Scientist: The target is an antibiotic biosynthesis monooxygenase from Actinomycetota.
Target sequence: MSGRIMFATMKTQPGKRAALVEAFAQMFESAAGEDGTLAYVLVEADDDPDTLYMWEHYTDQAAMDTHMASDALAALHGALGEYLADGGAVTGTIVRSI
Starting nanobody, our first current lead: QVQLQESGGGLVQAGGSLRLSCAASGRTSDIFSVGWFRQAPGKEREFVAAVTWKSGSTYYADSVKGRFTISRDNAKNTVFLQMNSLKPEDTAVYYCAGLTASGGIPPGGKLFYWGKGTQVTVSS

Backbone model:
């Protein structure tokens, strides 16, 4: 079975990108302990100071569900509401990789 | 998509209490957590409280700890904010907001979504 992928785009309120990056610190600490979370990558957009991207790689759907149920993700709720202007995600299954 | 509808706002005297409700409908299986935010005129929106949909864990801003209680009624897909010992500085539009924990292919892809708001006015 191939892994599961999530790609997210997060548009922050003006000037709040660094604050949201900092708020993710606890989530990254938690994700590092999740056996089924193979990659958890937060990216600052080069040409937009208010955009972040997220790339996430899970062994399977159950691993993704475990991450999505975590206390660390719940702790982000406040920061997302204060700092996020817009955001979306798509998911998929890997069909080819090297 | 999930829809959130607030109710229970109104005018109340300082020291009084008010209970806000946030009813969730639509794809409620996508909800991870629901919380409350508030915005007073001329101020930035601020976090008030949140509760996780499945586990029931709660989180509060320092300014409301000990006065406000957030809770969830699983049977009604509704989140409540009990506001006690209200102060004039609690006057704001209160918004319910949800964080999605979609475990499948998310149609339309919103991570975070808002209700329309309910006015709370605390008179001195």
């Amino acid at each position: 079975m191939s892994g599961r992928i999530m790609f997210a785009t997060m548009k922050t309120q003006p000037g709040k990108r660094a604050a949201l990056v900092e708020a993710f610190a606890q989530m990254f600490e938690s994700a590092a302990g999740e056996d089924g979370t193979l990659a958890y990558v937060l990216v600052e957009a080069d040409d937009d100071p208010d955009t972040l991207y997220m790339w996430e790689h899970y062994t399977d759907q159950a691993a993704m569900d475990t991450h999505m149920a975590s206390d660390a993700l719940a702790a982000l709720h406040g920061a997302l509401g204060e700092y996020l202007a817009d955001g979306g995600a798509v998911t998929g299954t890997i069909v080819r990789s090297i | 998509q999930v829809q959130l509808q607030e109710s229970g706002g109104g005018l109340v005297q300082a020291g009084g209490s008010l209970r806000l409700s946030c009813a969730a409908s639509g794809r409620t299986s996508d909800i991870f957590s629901v919380g409350w935010f508030r915005q007073a005129p001329g101020k930035e929106r601020e976090f008030v409280a949140a509760v996780t949909w499945k586990s029931g864990s709660t989180y509060y801003a320092d300014s409301v700890k000990g006065r406000f209680t957030i809770s969830r009624d699983n049977a009604k897909n509704t989140v409540f904010l009990q506001m006690n010992s209200l102060k004039p500085e609690d006057t704001a539009v209160y918004y319910c907001a949800g964080l999605t924990a979609s475990g499948g292919i998310p149609p339309g892809g919103k991570l975070f979504y808002w209700g329309k708001g309910t006015q709370v006015t605390v008179s001195s």
Structures and binding changes alike come from a computational model that scores predicted interfaces, not from measurement. Numbering runs straight along each chain, not by an antibody scheme.

Scientist: Would swapping the current lead for the F32S/G98L/L99T/G104D candidate improve our predicted hit? In CDR1, F32 packs against the target's M68, A69, L73 and A74. In CDR3, L99 packs against L73, H77 and L80, G98 only grazes H77, and G104 has no steady contact.

Colleague: No, a large predicted setback. The model no longer settles on a trustworthy interface, so there are no new contacts to read. A likely factor is that F32S and L99T remove greasy bulk from a greasy patch, but four mutations arrive together and none can be blamed alone. The starting design stays the lead.

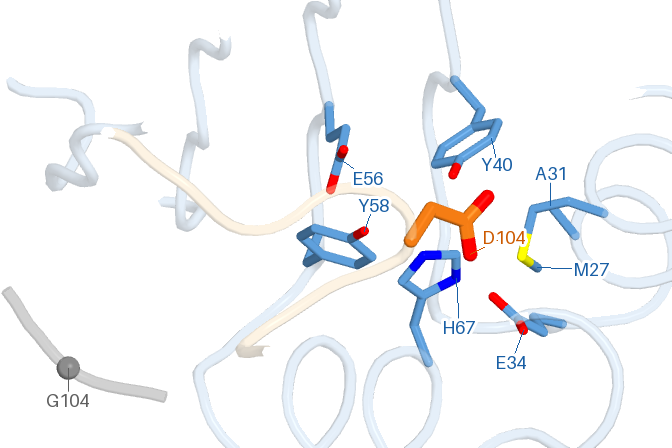
G104D laid onto the earlier design's pose, with the target's M27, A31, E34, Y40, E56, Y58 and H67; the old side chain is gray, the new one orange and the target's residues blue. Dashes in these pictures mark polar contacts in a single prediction; some don't hold up in repeat predictions, and the text doesn't count them.

Scientist: Could you give me your verdict on G98T alone: a help, a hindrance, or neither? G98 sits in CDR3 and only brushes the target's H77.

Colleague: A help, by a plain predicted margin, so G98T is carried forward. T98 still only brushes H77, and T52 in CDR2 loses its packing on the target's A74. The contacts don't explain the gain. Perhaps threonine makes the loop less flexible than glycine does.

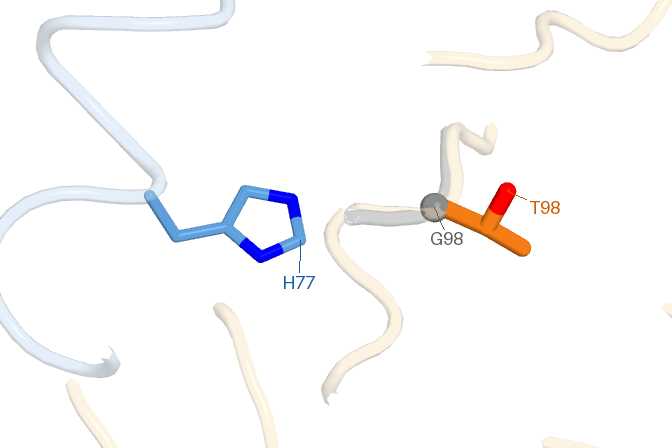
G98T beside the target's H77.

Scientist: Would one anticipate weaker predicted binding from the L99I/G103L/L111R/F112L candidate than from the current lead? All four are in CDR3. L99 packs on the target's L73, H77 and L80; L111 packs on L84, G87 and G88 and pairs backbone to backbone with G87; F112 packs on H77, L80 and G81. G103 touches nothing steadily.

Colleague: Yes, the prediction is much worse, and the modelled interface becomes unreliable. L111R may matter, since it puts a positive charge where a greasy side chain was packed, though the bundle can't prove it. The lead is unchanged.

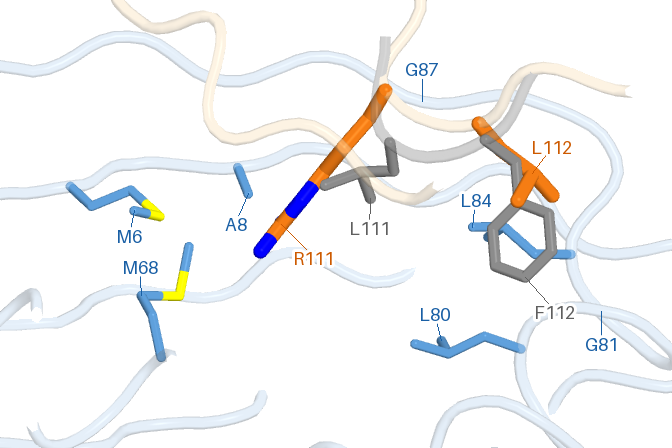
L111R and F112L near the target's M6, A8, M68, L80, G81, L84 and G87.

Scientist: Is predicted binding lost with S55R/Y59K/A101V/F112L? In CDR2, S55 has no steady contact, while Y59 packs on the target's A74 and A75 and its side chain hydrogen-bonds to the backbone of D71. In CDR3, A101 grazes M68 and F112 packs on H77, L80 and G81.

Colleague: No, it's gained, and by a large predicted margin. R55 now forms a salt bridge with the target's D71 and a hydrogen bond to the backbone of A69. K59 keeps its packing on A74 and A75, V101 packs on M6, and L112 packs on L80 and L84. F32 gives up A69, L73 and A74, while A50 and T52 both pack on A74. The opposite charges of R55 and D71 are a plausible driver, but the four mutations share the credit. This candidate becomes the current lead.

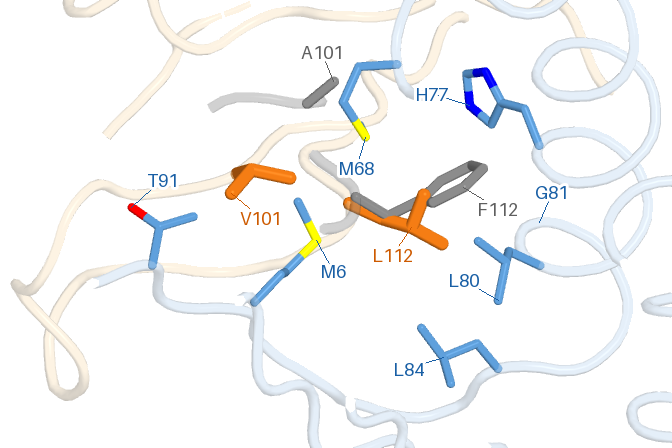
F112L and A101V near the target's M6, M68, H77, L80, G81, L84 and T91.

Scientist: Suppose someone swapped in V34M/P106S. Would that be an upgrade for predicted binding? V34 in CDR1 lightly touches the target's H77, and P106 in CDR3 has no steady contact.

Colleague: No, more of a wash in the prediction. M34 touches H77 just as lightly, S106 still reaches nothing, and A50 picks up packing on H77. Neither site carries much of the interface, which probably explains the small effect. The lead stays.

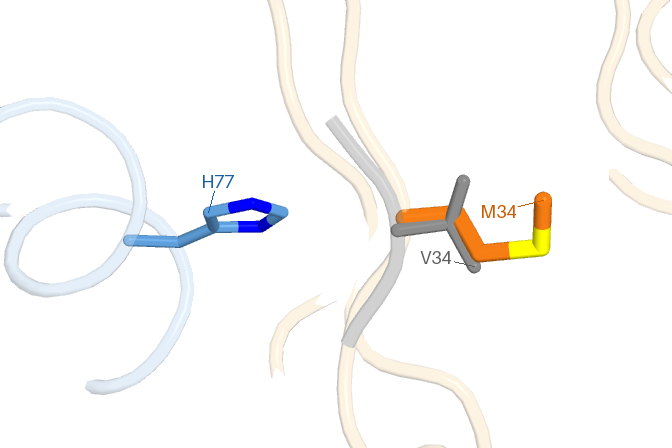
V34M beside the target's H77.

Scientist: Would swapping the current lead for the L111A candidate improve our predicted hit? L111 still packs on the target's L84, G87 and G88, with its backbone paired to G87.

Colleague: No, a large predicted setback, with no dependable interface left. This is a single mutation, so the loss belongs to it. Alanine is probably too small to fill leucine's place. L111 is kept.

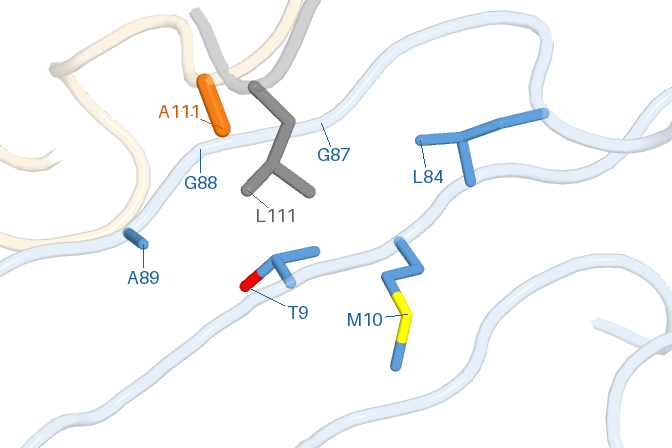
L111A near the target's T9, M10, L84, G87, G88 and A89.

Scientist: What is your verdict on V34M/W53T: a help, a hindrance, or neither? V34 grazes the target's H77, and W53 in CDR2 makes no steady contact.

Colleague: A help, by a plain predicted margin, and both mutations are carried forward. M34 and T53 gain nothing directly. Nearby, K54 now packs on the target's A69 and V101 adds M68 to its packing. Losing a large aromatic that touched nothing may help, but the pair was not separated.

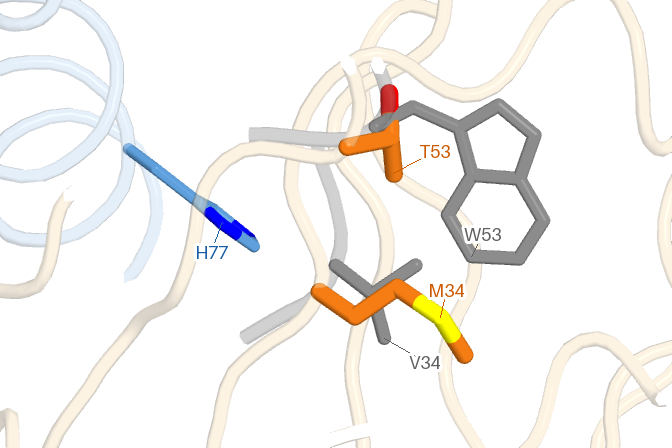
V34M and W53T, with the target's H77.

Scientist: Would one anticipate weaker predicted binding from the L111Q candidate than from the current lead? L111 has the same packing and backbone pairing as before.

Colleague: Yes, the predicted loss is large. Q111 still packs on the target's L84, G87 and G88, and its side chain hydrogen-bonds to the backbones of T9 and G88, but the backbone pairing with G87 is gone. A polar side chain seems a poor substitute for a greasy one here, even with new hydrogen bonds. The lead keeps L111.

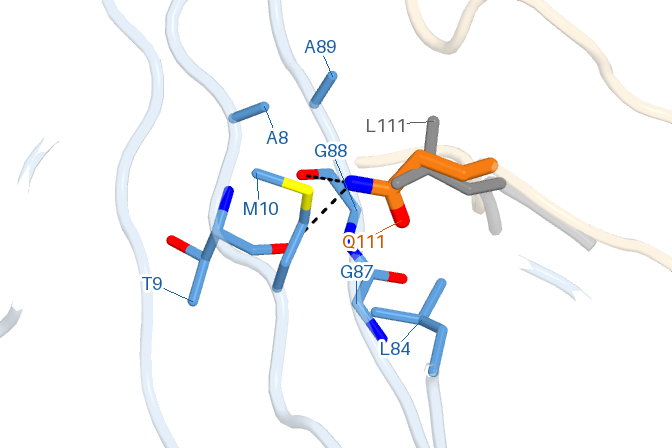
L111Q near the target's A8, T9, M10, L84, G87, G88 and A89.

Scientist: Is predicted binding lost with T52K/G104L/L111F/L112F? T52 in CDR2 packs on the target's L73 and A74. In CDR3, G104 grazes T91, L111 is as described, and L112 packs on L80 and L84.

Colleague: Yes, binding declines sharply in the prediction, and no reliable interface remains. The added bulk may not fit. Phenylalanine at 112 was present in earlier leads, so it is not an obvious culprit by itself, but the bundle can't assign blame. The lead stands.

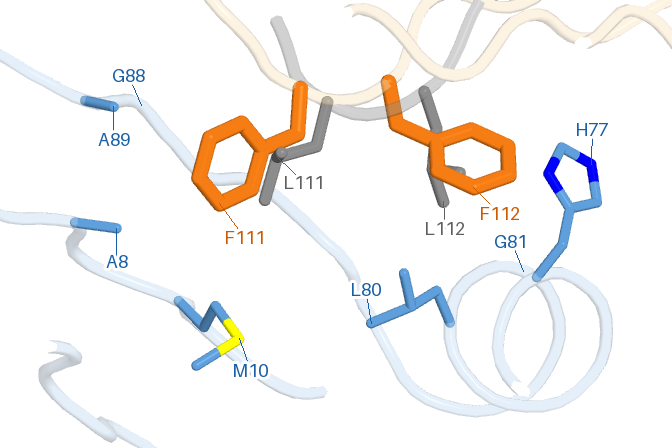
L111F and L112F near the target's A8, M10, H77, L80, G81, G88 and A89.

Scientist: Suppose someone swapped in S57A. Would that be an upgrade for predicted binding? S57 in CDR2 hydrogen-bonds to the target's D71 and packs on it.

Colleague: No, a predicted wash. A57 loses the hydrogen bond but still packs on D71, and T52 now packs there too. R55 already offers D71 an opposite charge, which may be why the loss costs so little. S57 stays.

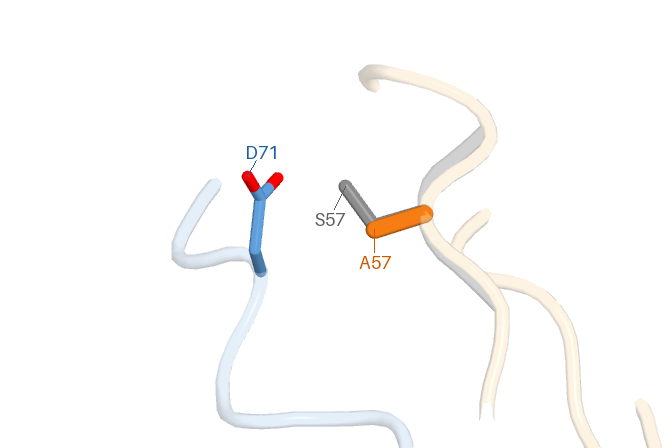
S57A beside the target's D71.

Scientist: Would the I105T/G108Y candidate improve our predicted hit over the current lead? Both sites are in CDR3: I105 has no steady contact, and G108 grazes the target's A89 and V90.

Colleague: No, it's a lateral change in the prediction. T105 still touches nothing, Y108 packs on V90, and R55 adds packing on A69. The extra aromatic contact apparently adds little overall. The lead is unchanged.

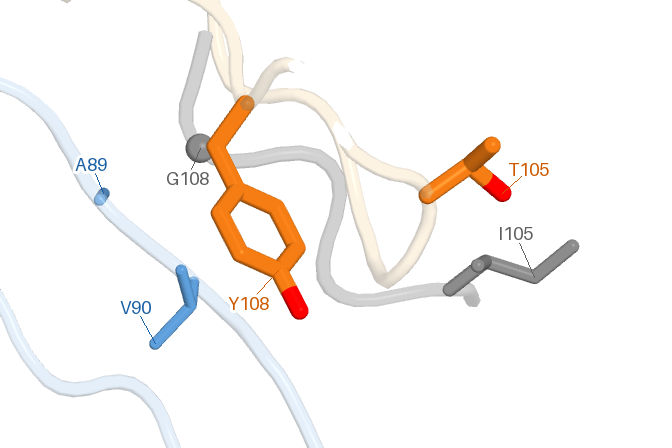
G108Y and I105T, with the target's A89 and V90.

Scientist: Your verdict on L99S/G109Y: a help, a hindrance, or neither? In the current lead, L99 packs on the target's H77, and G109 lightly touches G87, G88 and A89.

Colleague: A hindrance, and a large predicted one. S99 hydrogen-bonds to H77, and G35 and A50 also gain contacts there, but the salt bridge from E44 to the target's K16 disappears, as does V101's packing on M68. Serine offers less greasy surface than leucine, which may contribute, though G109Y could matter as much. Neither is kept.

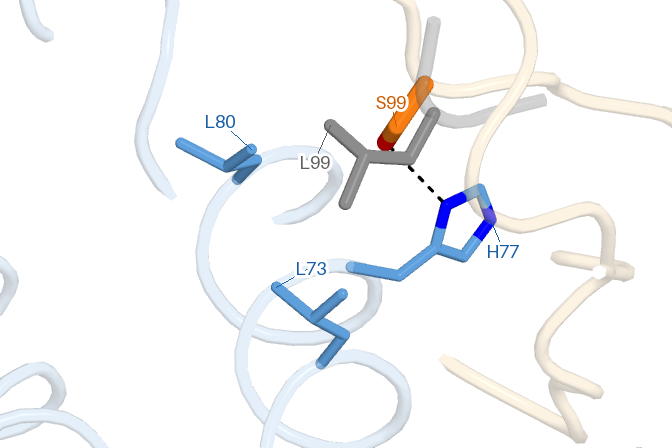
L99S near the target's L73, H77 and L80.

Scientist: Would one anticipate weaker predicted binding from the M34Q candidate? M34 only grazes the target's H77.

Colleague: No, comparable predicted binding. Q34 grazes H77 too. A50 gains packing on H77, while K110 loses its salt bridge with the target's D86. With so little contact at 34, side-chain polarity probably matters little. The lead keeps M34.

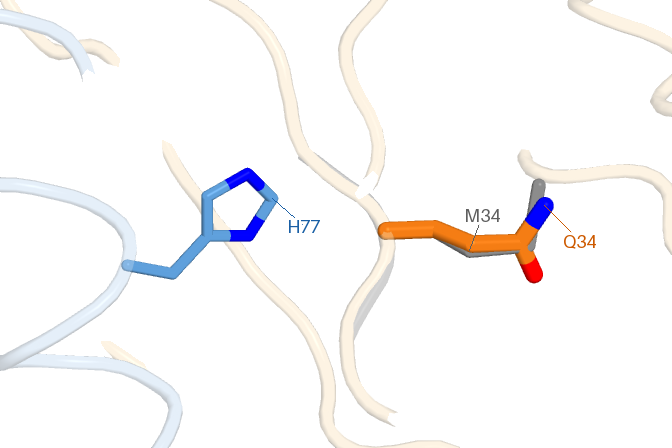
M34Q beside the target's H77.

Scientist: Is predicted binding lost with P106S on its own? P106 has no steady contact with the target.

Colleague: No, it's preserved. S106 has no steady contact either, which fits the flat result. P106 stays.

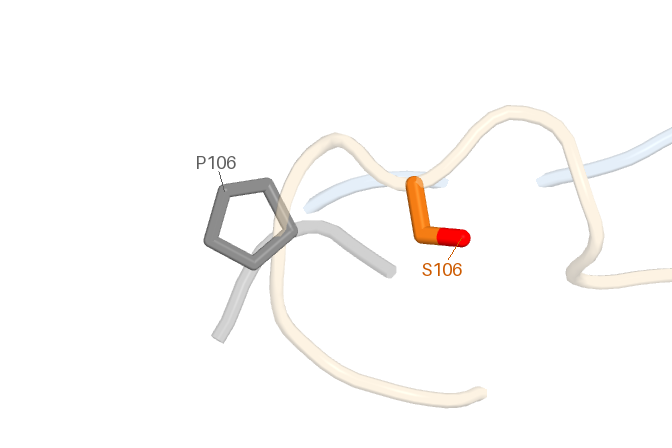
P106S, with the old binder laid onto the new pose; no target residue is close enough to be drawn.

Scientist: Suppose someone swapped in F32W/K54Y/A97K/P106Q. Would that be an upgrade for predicted binding? F32 packs on the target's M68, K54 packs on A69, A97 in CDR3 grazes H77, and P106 touches nothing steadily.

Colleague: No, a steep predicted downgrade, with no interface the model can stand behind. A97K puts a long, charged side chain where a small one sat, which may be part of the trouble, but the four are not separated. The lead holds.

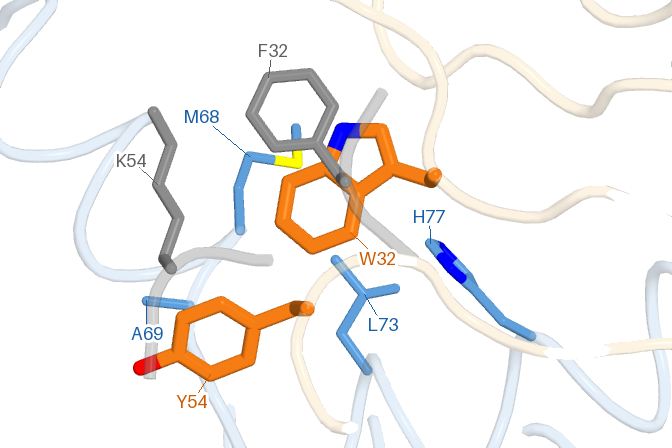
F32W and K54Y near the target's M68, A69, L73 and H77.

Scientist: Would swapping the current lead for the A97P/S102Q candidate improve our predicted hit? A97 grazes the target's H77, and S102 in CDR3 grazes T91.

Colleague: No, a large predicted setback. P97 makes a backbone hydrogen bond to H77, Q102 grazes A89, and K59 loses its packing on A75. Those changes look too small to explain the drop. Proline's rigidity may disturb the loop, but S102Q came with it. Neither is adopted.

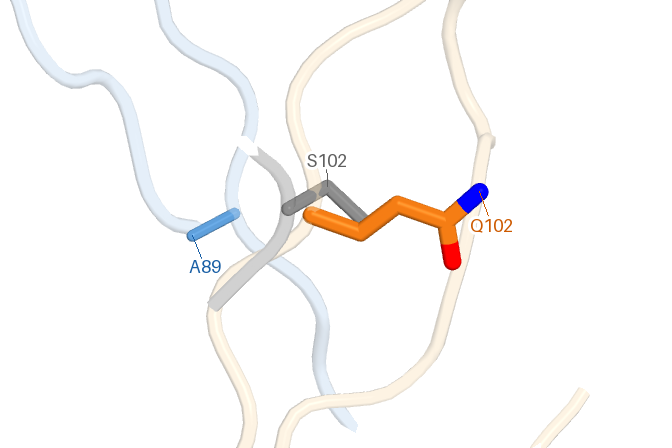
S102Q beside the target's A89.

Scientist: So which design is the overall best?

Colleague: The V34M/W53T candidate, which also carries G98T and S55R/Y59K/A101V/F112L. It is predicted to bind far better than the starting design; whether it really binds is unknown.
Final sequence: QVQLQESGGGLVQAGGSLRLSCAASGRTSDIFSMGWFRQAPGKEREFVAAVTTKRGSTKYADSVKGRFTISRDNAKNTVFLQMNSLKPEDTAVYYCATLTVSGGIPPGGKLLYWGKGTQVTVSS

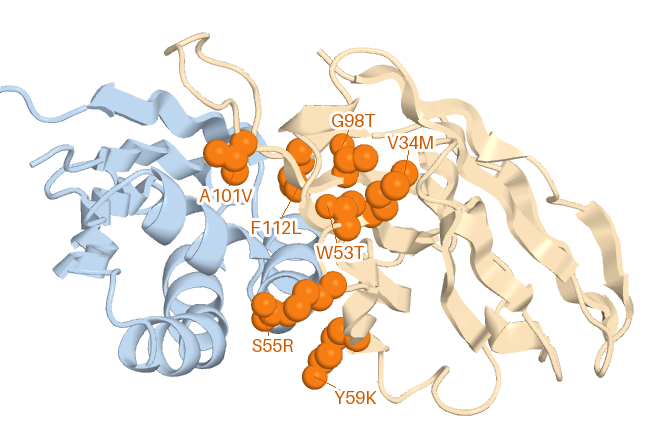
The whole final complex, with the target pale blue, the binder pale orange, and the side chains that differ from the start as orange spheres.

Scientist: What does this target want from a binder?

Colleague: The predictions favor these choices:

Above all, keep leucine at 111, against the target's L84, G87 and G88. Alanine and glutamine are each predicted to fail there alone, and arginine and phenylalanine appear only in failed bundles.

In CDR2, favor a positive charge at 55 to meet the target's D71, with K59 packing on A74 and A75. Both arrived in a bundle, so their separate worth is unproven.

Around the target's M6, M68, H77 and L80, favor greasy side chains: F32, L99, V101 and L112. Every replacement tried at 32 or 99 sits in a failed bundle, which is suggestive rather than conclusive. Position 112 has held either phenylalanine or leucine in a lead.

In the framework, E44 pairs with the target's K16, R45 reaches the backbone of G81, and F47 packs on G78 and E82. None of these was varied.

Positions 34 and 57 look forgiving, as does serine at 106. Be wary of replacing A97 with proline or lysine, and of changing G104: those appear only in failed bundles. And don't trade greasy packing at 111 for new hydrogen bonds.